The target was a clan AA aspartic protease from Bacteroidota.

Target sequence: MGQVHAEIEIVNGEDVIQAQRGNLDIDEIKRIRITALVDTGAMHLSINENIQEYLQLPVIDSRRFQMANGKAIECLVVFPVTVHFQNRQANCSAVVLPGDAEPLLGVIPMEDMDVLIDPVRQELVVNPKHPDYAMHRI

Starting nanobody (VHH), numbered sequentially along its chain: QVQLQESGGGLVQAGGSLRLSCAASGNISSIRIMGWYRQAPGKEREFVAAIFRSGRAYYADSVKGRFTISRDNAKNTVYLQMNSLKPEDTAVYYCASGSQDYWGQGTQVTVSS

Backbone model:
């Protein structure tokens, strides 16, 4: 099975909150479009240090994470992060990978956005059973 | 194995300053991030600041502009300079590795109004 990539937008969630409160103009909200590897074996959204420096996402923690090569690494955790894919969005935490490492879109934001991999087309799609908005069992 | 030892806590009036130290010893070569956390009574522990081996630093929004984390690599010591202290900063402050595998014993900071 080949790799699946998705175009997503990463937005500074604190900036969104401040804009809603009238403390920041909507065009000052820090955001960036990126290509992420869709990784159903990963739990979290992962970004890199270069994206973090650009977005100035709030740091809330640091933890140990296991990289794909099996080695453990210490990474910062940032929150809130707003993720957009097509007509969907999620608000989540993200792990900050070293340098310019490839961002990962993990299961948590995928389930929140109600998106999935189309196995025939090998691409990320909104759930075709719920085309207009995300739907979850609670 | 890594040992972390905090010092520098105490009682200070609002608007005052304190400097915390965290001395690290043992097998520290694998630690790339050192951090400060704090816990007030009845509250969850929260992130305060982190510093990379390179000297790059990050702060919680609640302390930005008032606190400065720094390190002396020759002494394997990390510092937290706390200025413009508020009663809300009252907590036990813990030094920890970025993995959170290693913690110091904590040092009490009390800010009186």
């Amino acid at each position: 099975m080949g790799q699946v990539h998705a175009e997503i937008e990463i937005v500074n969630g604190e900036d969104v909150i401040q804009a809603q409160r009238g403390n920041l103009d909507i065009d000052e909200i820090k955001r960036i479009r990126i290509t992420a590897l869709v990784d159903t074996g990963a739990m979290h959204l992962s970004i890199n240090e270069n994206i973090q420096e650009y977005l100035q996402l709030p740091v809330i923690d640091s933890r140990r994470f296991q990289m794909a090569n099996g080695k453990a690494i210490e990474c910062l955790v940032v929150f809130p992060v707003t993720v957009h894919f097509q007509n969907r969005q999620a608000n989540c935490s993200a792990v900050v990978l070293p340098g310019d490492a490839e961002p990962l879109l993990g299961v948590i934001p995928m389930e929140d956005m109600d998106v999935l991999i189309d196995p025939v087309r090998q691409e990320l799609v909104v759930n075709p059973k719920h085309p207009d908005y995300a739907m979850h069992r609670i | 194995q890594v040992q972390l030892q905090e010092s520098g806590g105490g009682l200070v009036q609002a608007g005052g300053s304190l400097r915390l130290s965290c001395a690290a010893s043992g097998n520290i070569s694998s630690i790339r991030i050192m951090g400060w956390y704090r816990q007030a009574p009845g509250k969850e522990r929260e992130f305060v600041a982190a510093i990379f081996r390179s000297g790059r630093a990050y702060y919680a929004d609640s302390v930005k502009g008032r606190f400065t984390i720094s390190r002396d690599n020759a002494k394997n010591t990390v510092y937290l300079q706390m200025n413009s202290l508020k009663p809300e900063d009252t907590a036990v402050y813990y030094c920890a590795s970025g993995s959170q595998d290693y913690w110091g014993q904590g040092t009490q900071v009390t800010v009186s109004s």

All structures and binding effects described here were computed rather than measured.

The first variant substituted I to N at position 33, in CDR1, and G to N at position 98, in CDR3. What the pair did to predicted binding was weaken it greatly. Binder I33 had rested against target E74, C75 and L76, while the binder G98 backbone had hydrogen-bonded to target S62, R63 and E74. No reliable complex emerged, so lost hydrophobic contact and a crowded backbone were both possible causes. The starting design remained the baseline.

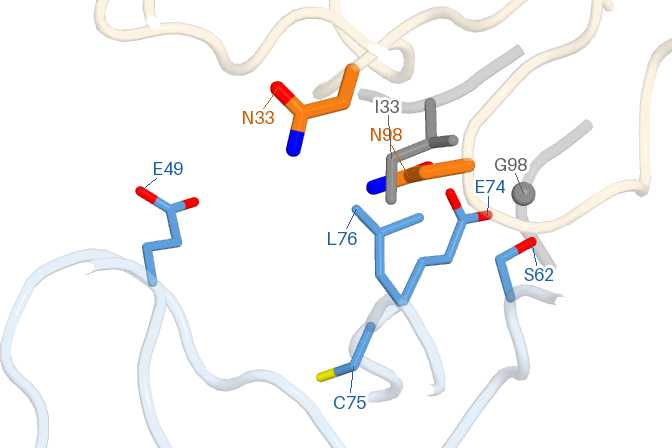
I to N at position 33 and G to N at position 98, with old side chains gray, new ones orange, and target E49, S62, E74, C75 and L76 blue. These views use one predicted model apiece and draw its polar contacts as dashes; only those that persist from model to model count as bonds in the text.

With R to Y at position 32 and S to N at position 99, the binder was predicted to hold the target far more loosely. Binder R32 had formed a salt bridge with target E49, which a neutral ring cannot reproduce, and both original residues had hydrogen-bonded to target E74. The variant could not be placed with confidence, and neither substitution could be singled out.

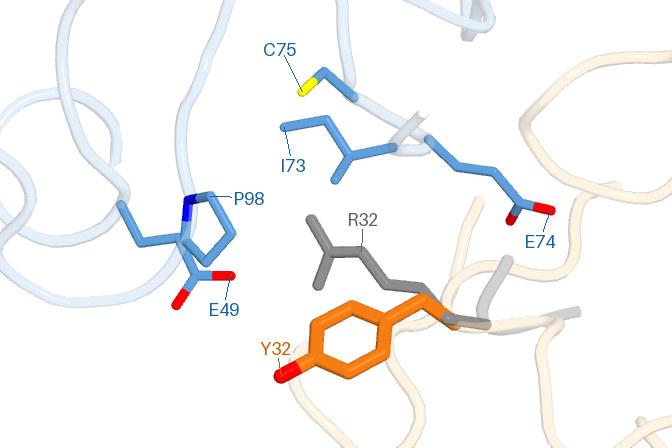
R to Y at position 32, with target E49, I73, E74, C75 and P98.

The variant with S to R at position 30 showed a large loss in computed affinity. Binder S30, in CDR1, had only grazed target E74, and the new complex was uncertain, so the contacts did not explain the loss.

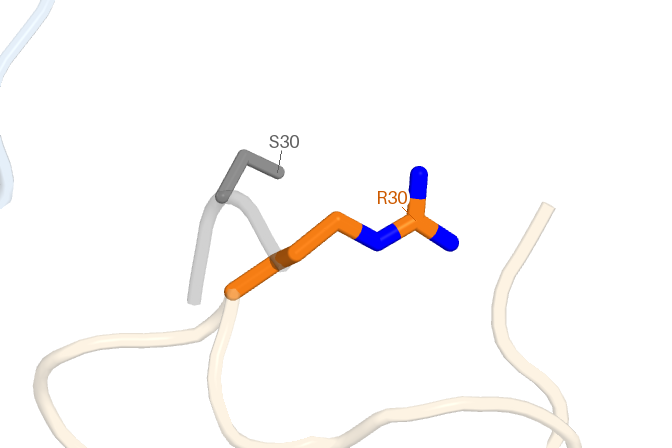
S to R at position 30, overlaid on the earlier design's pose.

What S to G at position 99 did to modelled binding was strengthen it, and this variant became the baseline. Binder G99 gave up the serine's packing against target E74 but retained the backbone hydrogen bond to it. Lacking a side chain, glycine may have let CDR3 settle more comfortably against the target's strands.

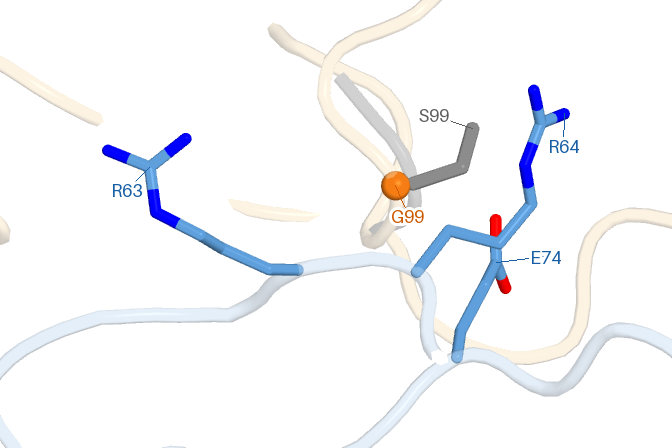
S to G at position 99, with target R63, R64 and E74.

Given F to M at position 52 and G to S at position 98, the binder was expected to bind more loosely. Binder F52, in CDR2, had leaned on target L76, whereas M52 merely brushed target E49. Binder S98 lacked glycine's hydrogen bonds to target S62 and R63, and the backbone bonds from binder R32, I33 and G99 to target E74 also disappeared. Loosening of this network probably contributed, though either substitution could have caused it.

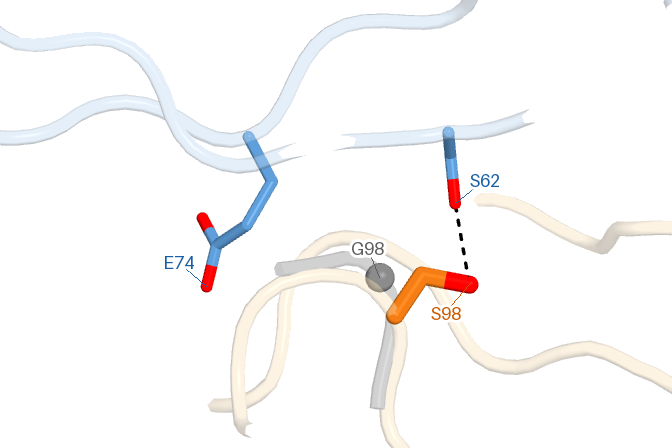
G to S at position 98, with target S62 and E74.

Assessed against the target, F to L at position 52 gave a predicted gain in affinity and was carried forward. Binder L52 made only light contact with target E49 and L76, but binder Y58 gained packing against target Q52. A compact hydrophobic side chain may have allowed its neighbours a better fit than the ring had.

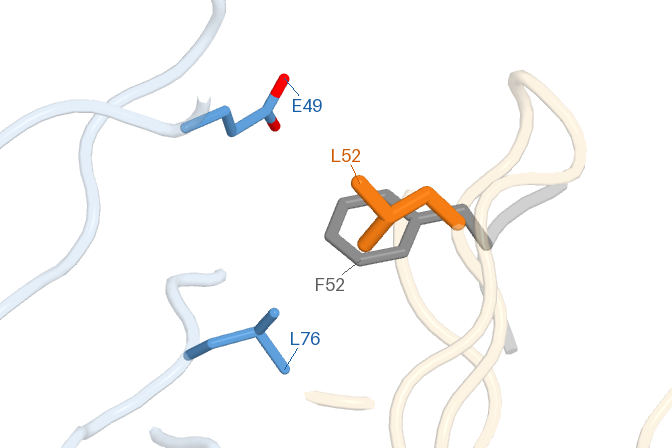
F to L at position 52, with target E49 and L76.

The effect of L to K at position 52 was to weaken predicted binding, so leucine stayed. Binder K52 formed a salt bridge with target E49, but the light contact with target L76 was gone, and binder Y58 no longer lay against target Q52. The new charge pair apparently did not repay those losses or the cost of drawing lysine out of water.

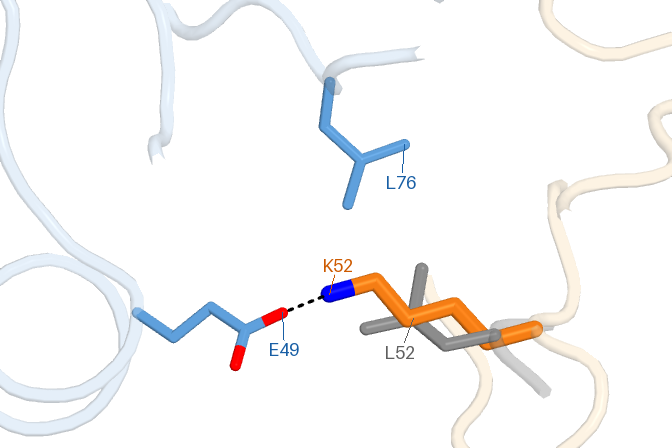
L to K at position 52, with target E49 and L76.

With D to E at position 101, the binder was modelled to bind about as well as the baseline, which was retained. Either acid at this CDR3 position formed a salt bridge with target R64, suggesting that charge mattered more than length. An added salt bridge between binder R56 and target E49 brought no evident benefit.

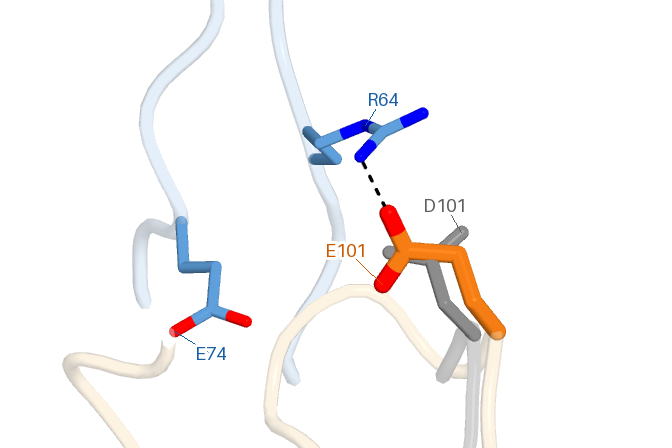
D to E at position 101, with target R64 and E74.

The variant combining S to K at position 97 and G to E at position 99 showed a large predicted loss in affinity. Binder S97 had skimmed target E74, but K97 found no stable partner, and binder E99 lay against target R64 instead of bonding to E74. Binder R32 and I33 lost their backbone bonds to target E74, and binder Q100 lost its hydrogen bond to target D61. Extra packing by binder R32 and L52 evidently did not compensate.

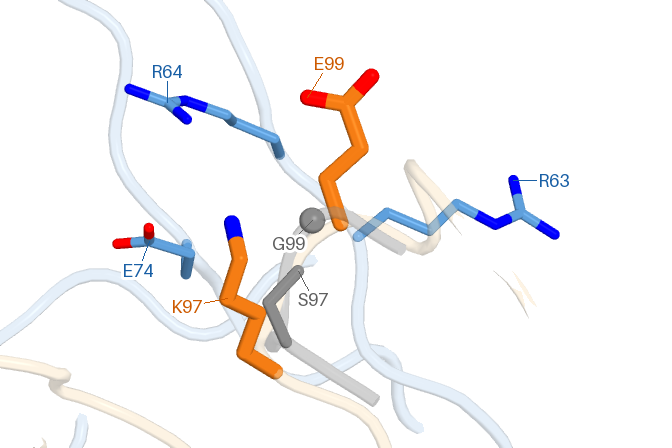
S to K at position 97 and G to E at position 99, with target R63, R64 and E74.

What D to Y at position 101 did to computed binding was weaken it sharply. The substitution replaced the charge that had paired with target R64 with a bulky neutral ring. Loss of that salt bridge was the likely cause, although no dependable bound arrangement was obtained.

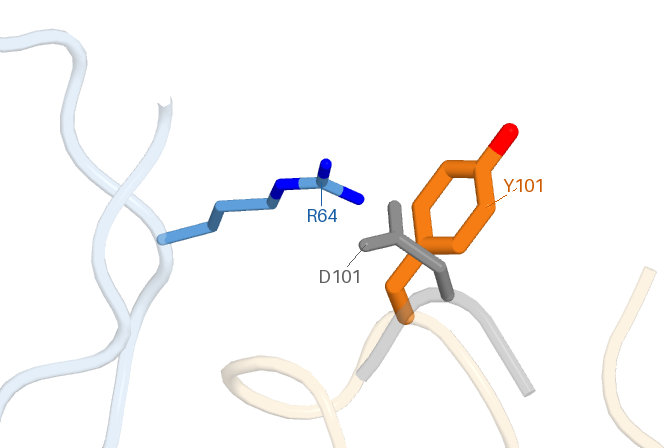
D to Y at position 101, with target R64.

Carrying G to D at position 99 and D to T at position 101, the binder was predicted to bind far more loosely, and its placement was unresolved. The pair removed both the glycine bonded to target E74 and the acid paired with target R64. An acid two positions earlier in the loop did not appear to be an adequate replacement.

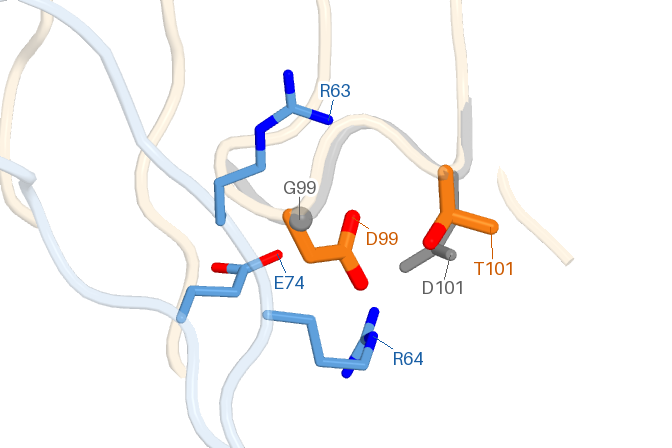
G to D at position 99 and D to T at position 101, overlaid on the earlier design's pose, with target R63, R64 and E74.

The variant with Y to H at position 58 and Y to S at position 59 gained modelled affinity and became the baseline. In CDR2, binder H58 kept the tyrosine's packing against target V59 and L76, though not Q52, while binder S59, like Y59, scarcely reached target V59. Binder L52 now sat against target L76. Smaller side chains may have improved the fit around this hydrophobic patch, but the two contributions could not be separated.

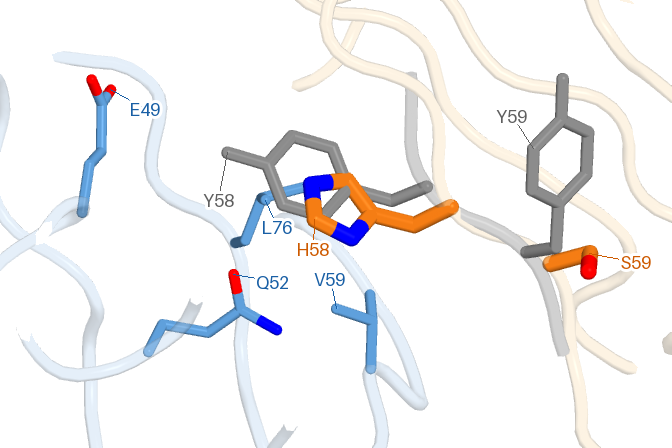
Y to H at position 58 and Y to S at position 59, with target E49, Q52, V59 and L76.

The joint effect of S to V at position 30 and R to Q at position 32 was to weaken predicted binding. Binder position 30 remained marginal to the interface. Binder Q32 kept its own backbone bond to target E74 but lacked arginine's salt bridge with target E49, its bond to the E74 backbone and its contact with P98. Binder G98 also lost its bond to target E74. These changes pointed to position 32, although that substitution was not tested alone.

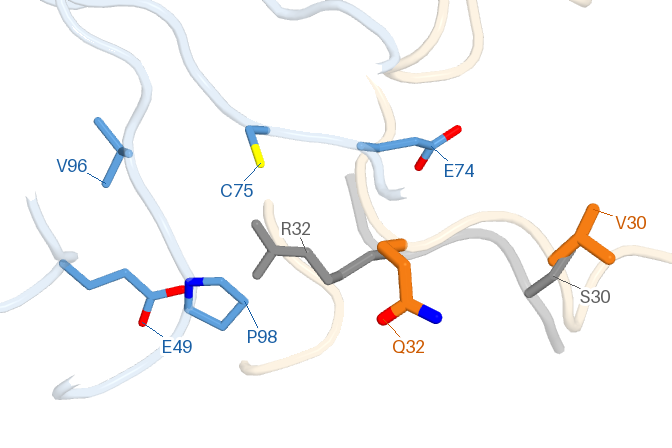
S to V at position 30 and R to Q at position 32, with target E49, E74, C75, V96 and P98.

With I to Q at position 33, the binder was expected to hold the target much more loosely. Binder I33 had nestled among target S62, E74, C75 and L76, whereas the variant yielded no trustworthy complex. A flexible polar amide probably suited this site less than a branched hydrocarbon, consistent with the earlier variant containing N33.

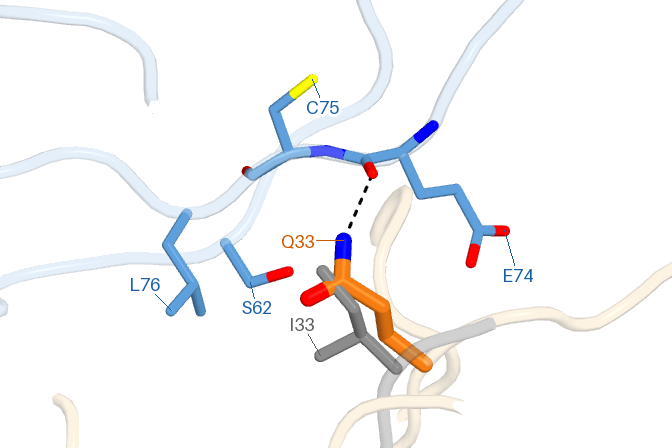
I to Q at position 33, with target S62, E74, C75 and L76.

Evaluated against the target, D to W at position 101 gave a large loss in computed affinity and no well-defined binding mode. Like tyrosine and threonine, tryptophan could not replace the salt bridge to target R64, supporting the inference that this position needed an acid.

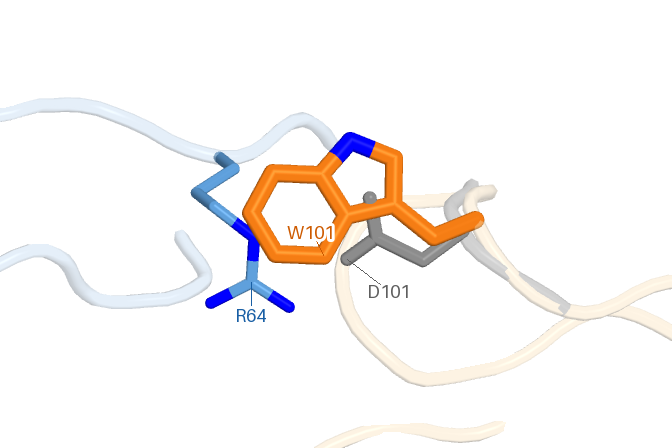
D to W at position 101, overlaid on the earlier design's pose, with target R64.

What G to R at position 98 and G to S at position 99 did to predicted binding was weaken it severely. Binder R98 gained a salt bridge with target D61, and both new side chains pressed against target E74. However, the backbone pairing with target R63 disappeared, as did the backbone bonds from binder R32 and I33 to target E74 and the bond from binder R56 to target E49. The added bulk may have displaced the neighbouring loops.

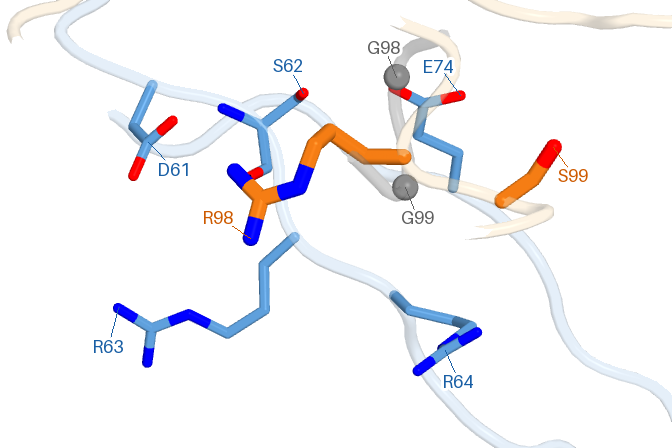
G to R at position 98 and G to S at position 99, with target D61, S62, R63, R64 and E74.

With S to T at position 30, the binder was predicted to bind much like the baseline, and serine was kept. Both small hydroxyl side chains made only glancing contact with target E74.

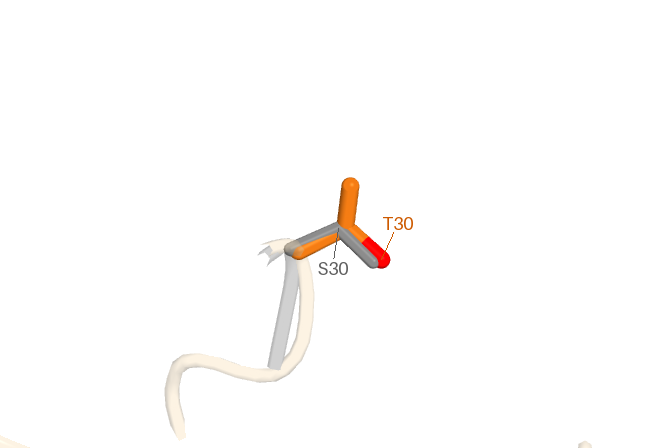
S to T at position 30 of the binder.

The best design carried F to L at position 52, Y to H at position 58, Y to S at position 59 and S to G at position 99. Its predicted binding was far better than that of the starting design, and its interface was modelled with confidence.

Final sequence: QVQLQESGGGLVQAGGSLRLSCAASGNISSIRIMGWYRQAPGKEREFVAAILRSGRAHSADSVKGRFTISRDNAKNTVYLQMNSLKPEDTAVYYCASGGQDYWGQGTQVTVSS

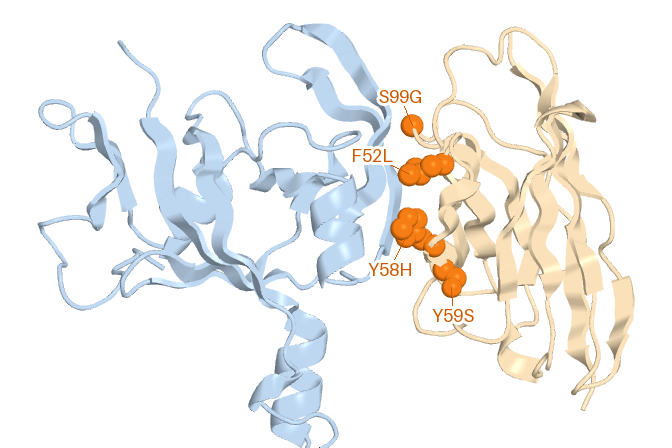
The final complex, with the target pale blue, the binder pale orange and the substituted side chains as orange spheres.

Overall, the predictions favored a binder whose backbone lay close to the target's strands, with glycines at positions 98 and 99 supporting hydrogen bonds to target S62, R63 and E74. They favored arginine at binder position 32 opposite target E49, hydrophobic isoleucine at position 33 against target C75 and L76, and either acid at position 101 opposite target R64. Around target V59 and L76, they preferred leucine at binder position 52 and the pair H58 and S59. Binder Y37, F47 and Q100 also contacted the target between V59 and S62 but were never varied.

The predictions argued against polar amides at binder position 33, neutral residues at 32 or 101, added bulk at 98 and 99, and arginine at 30. New salt bridges did not improve predicted binding where existing packing or backbone hydrogen bonds were lost alongside them.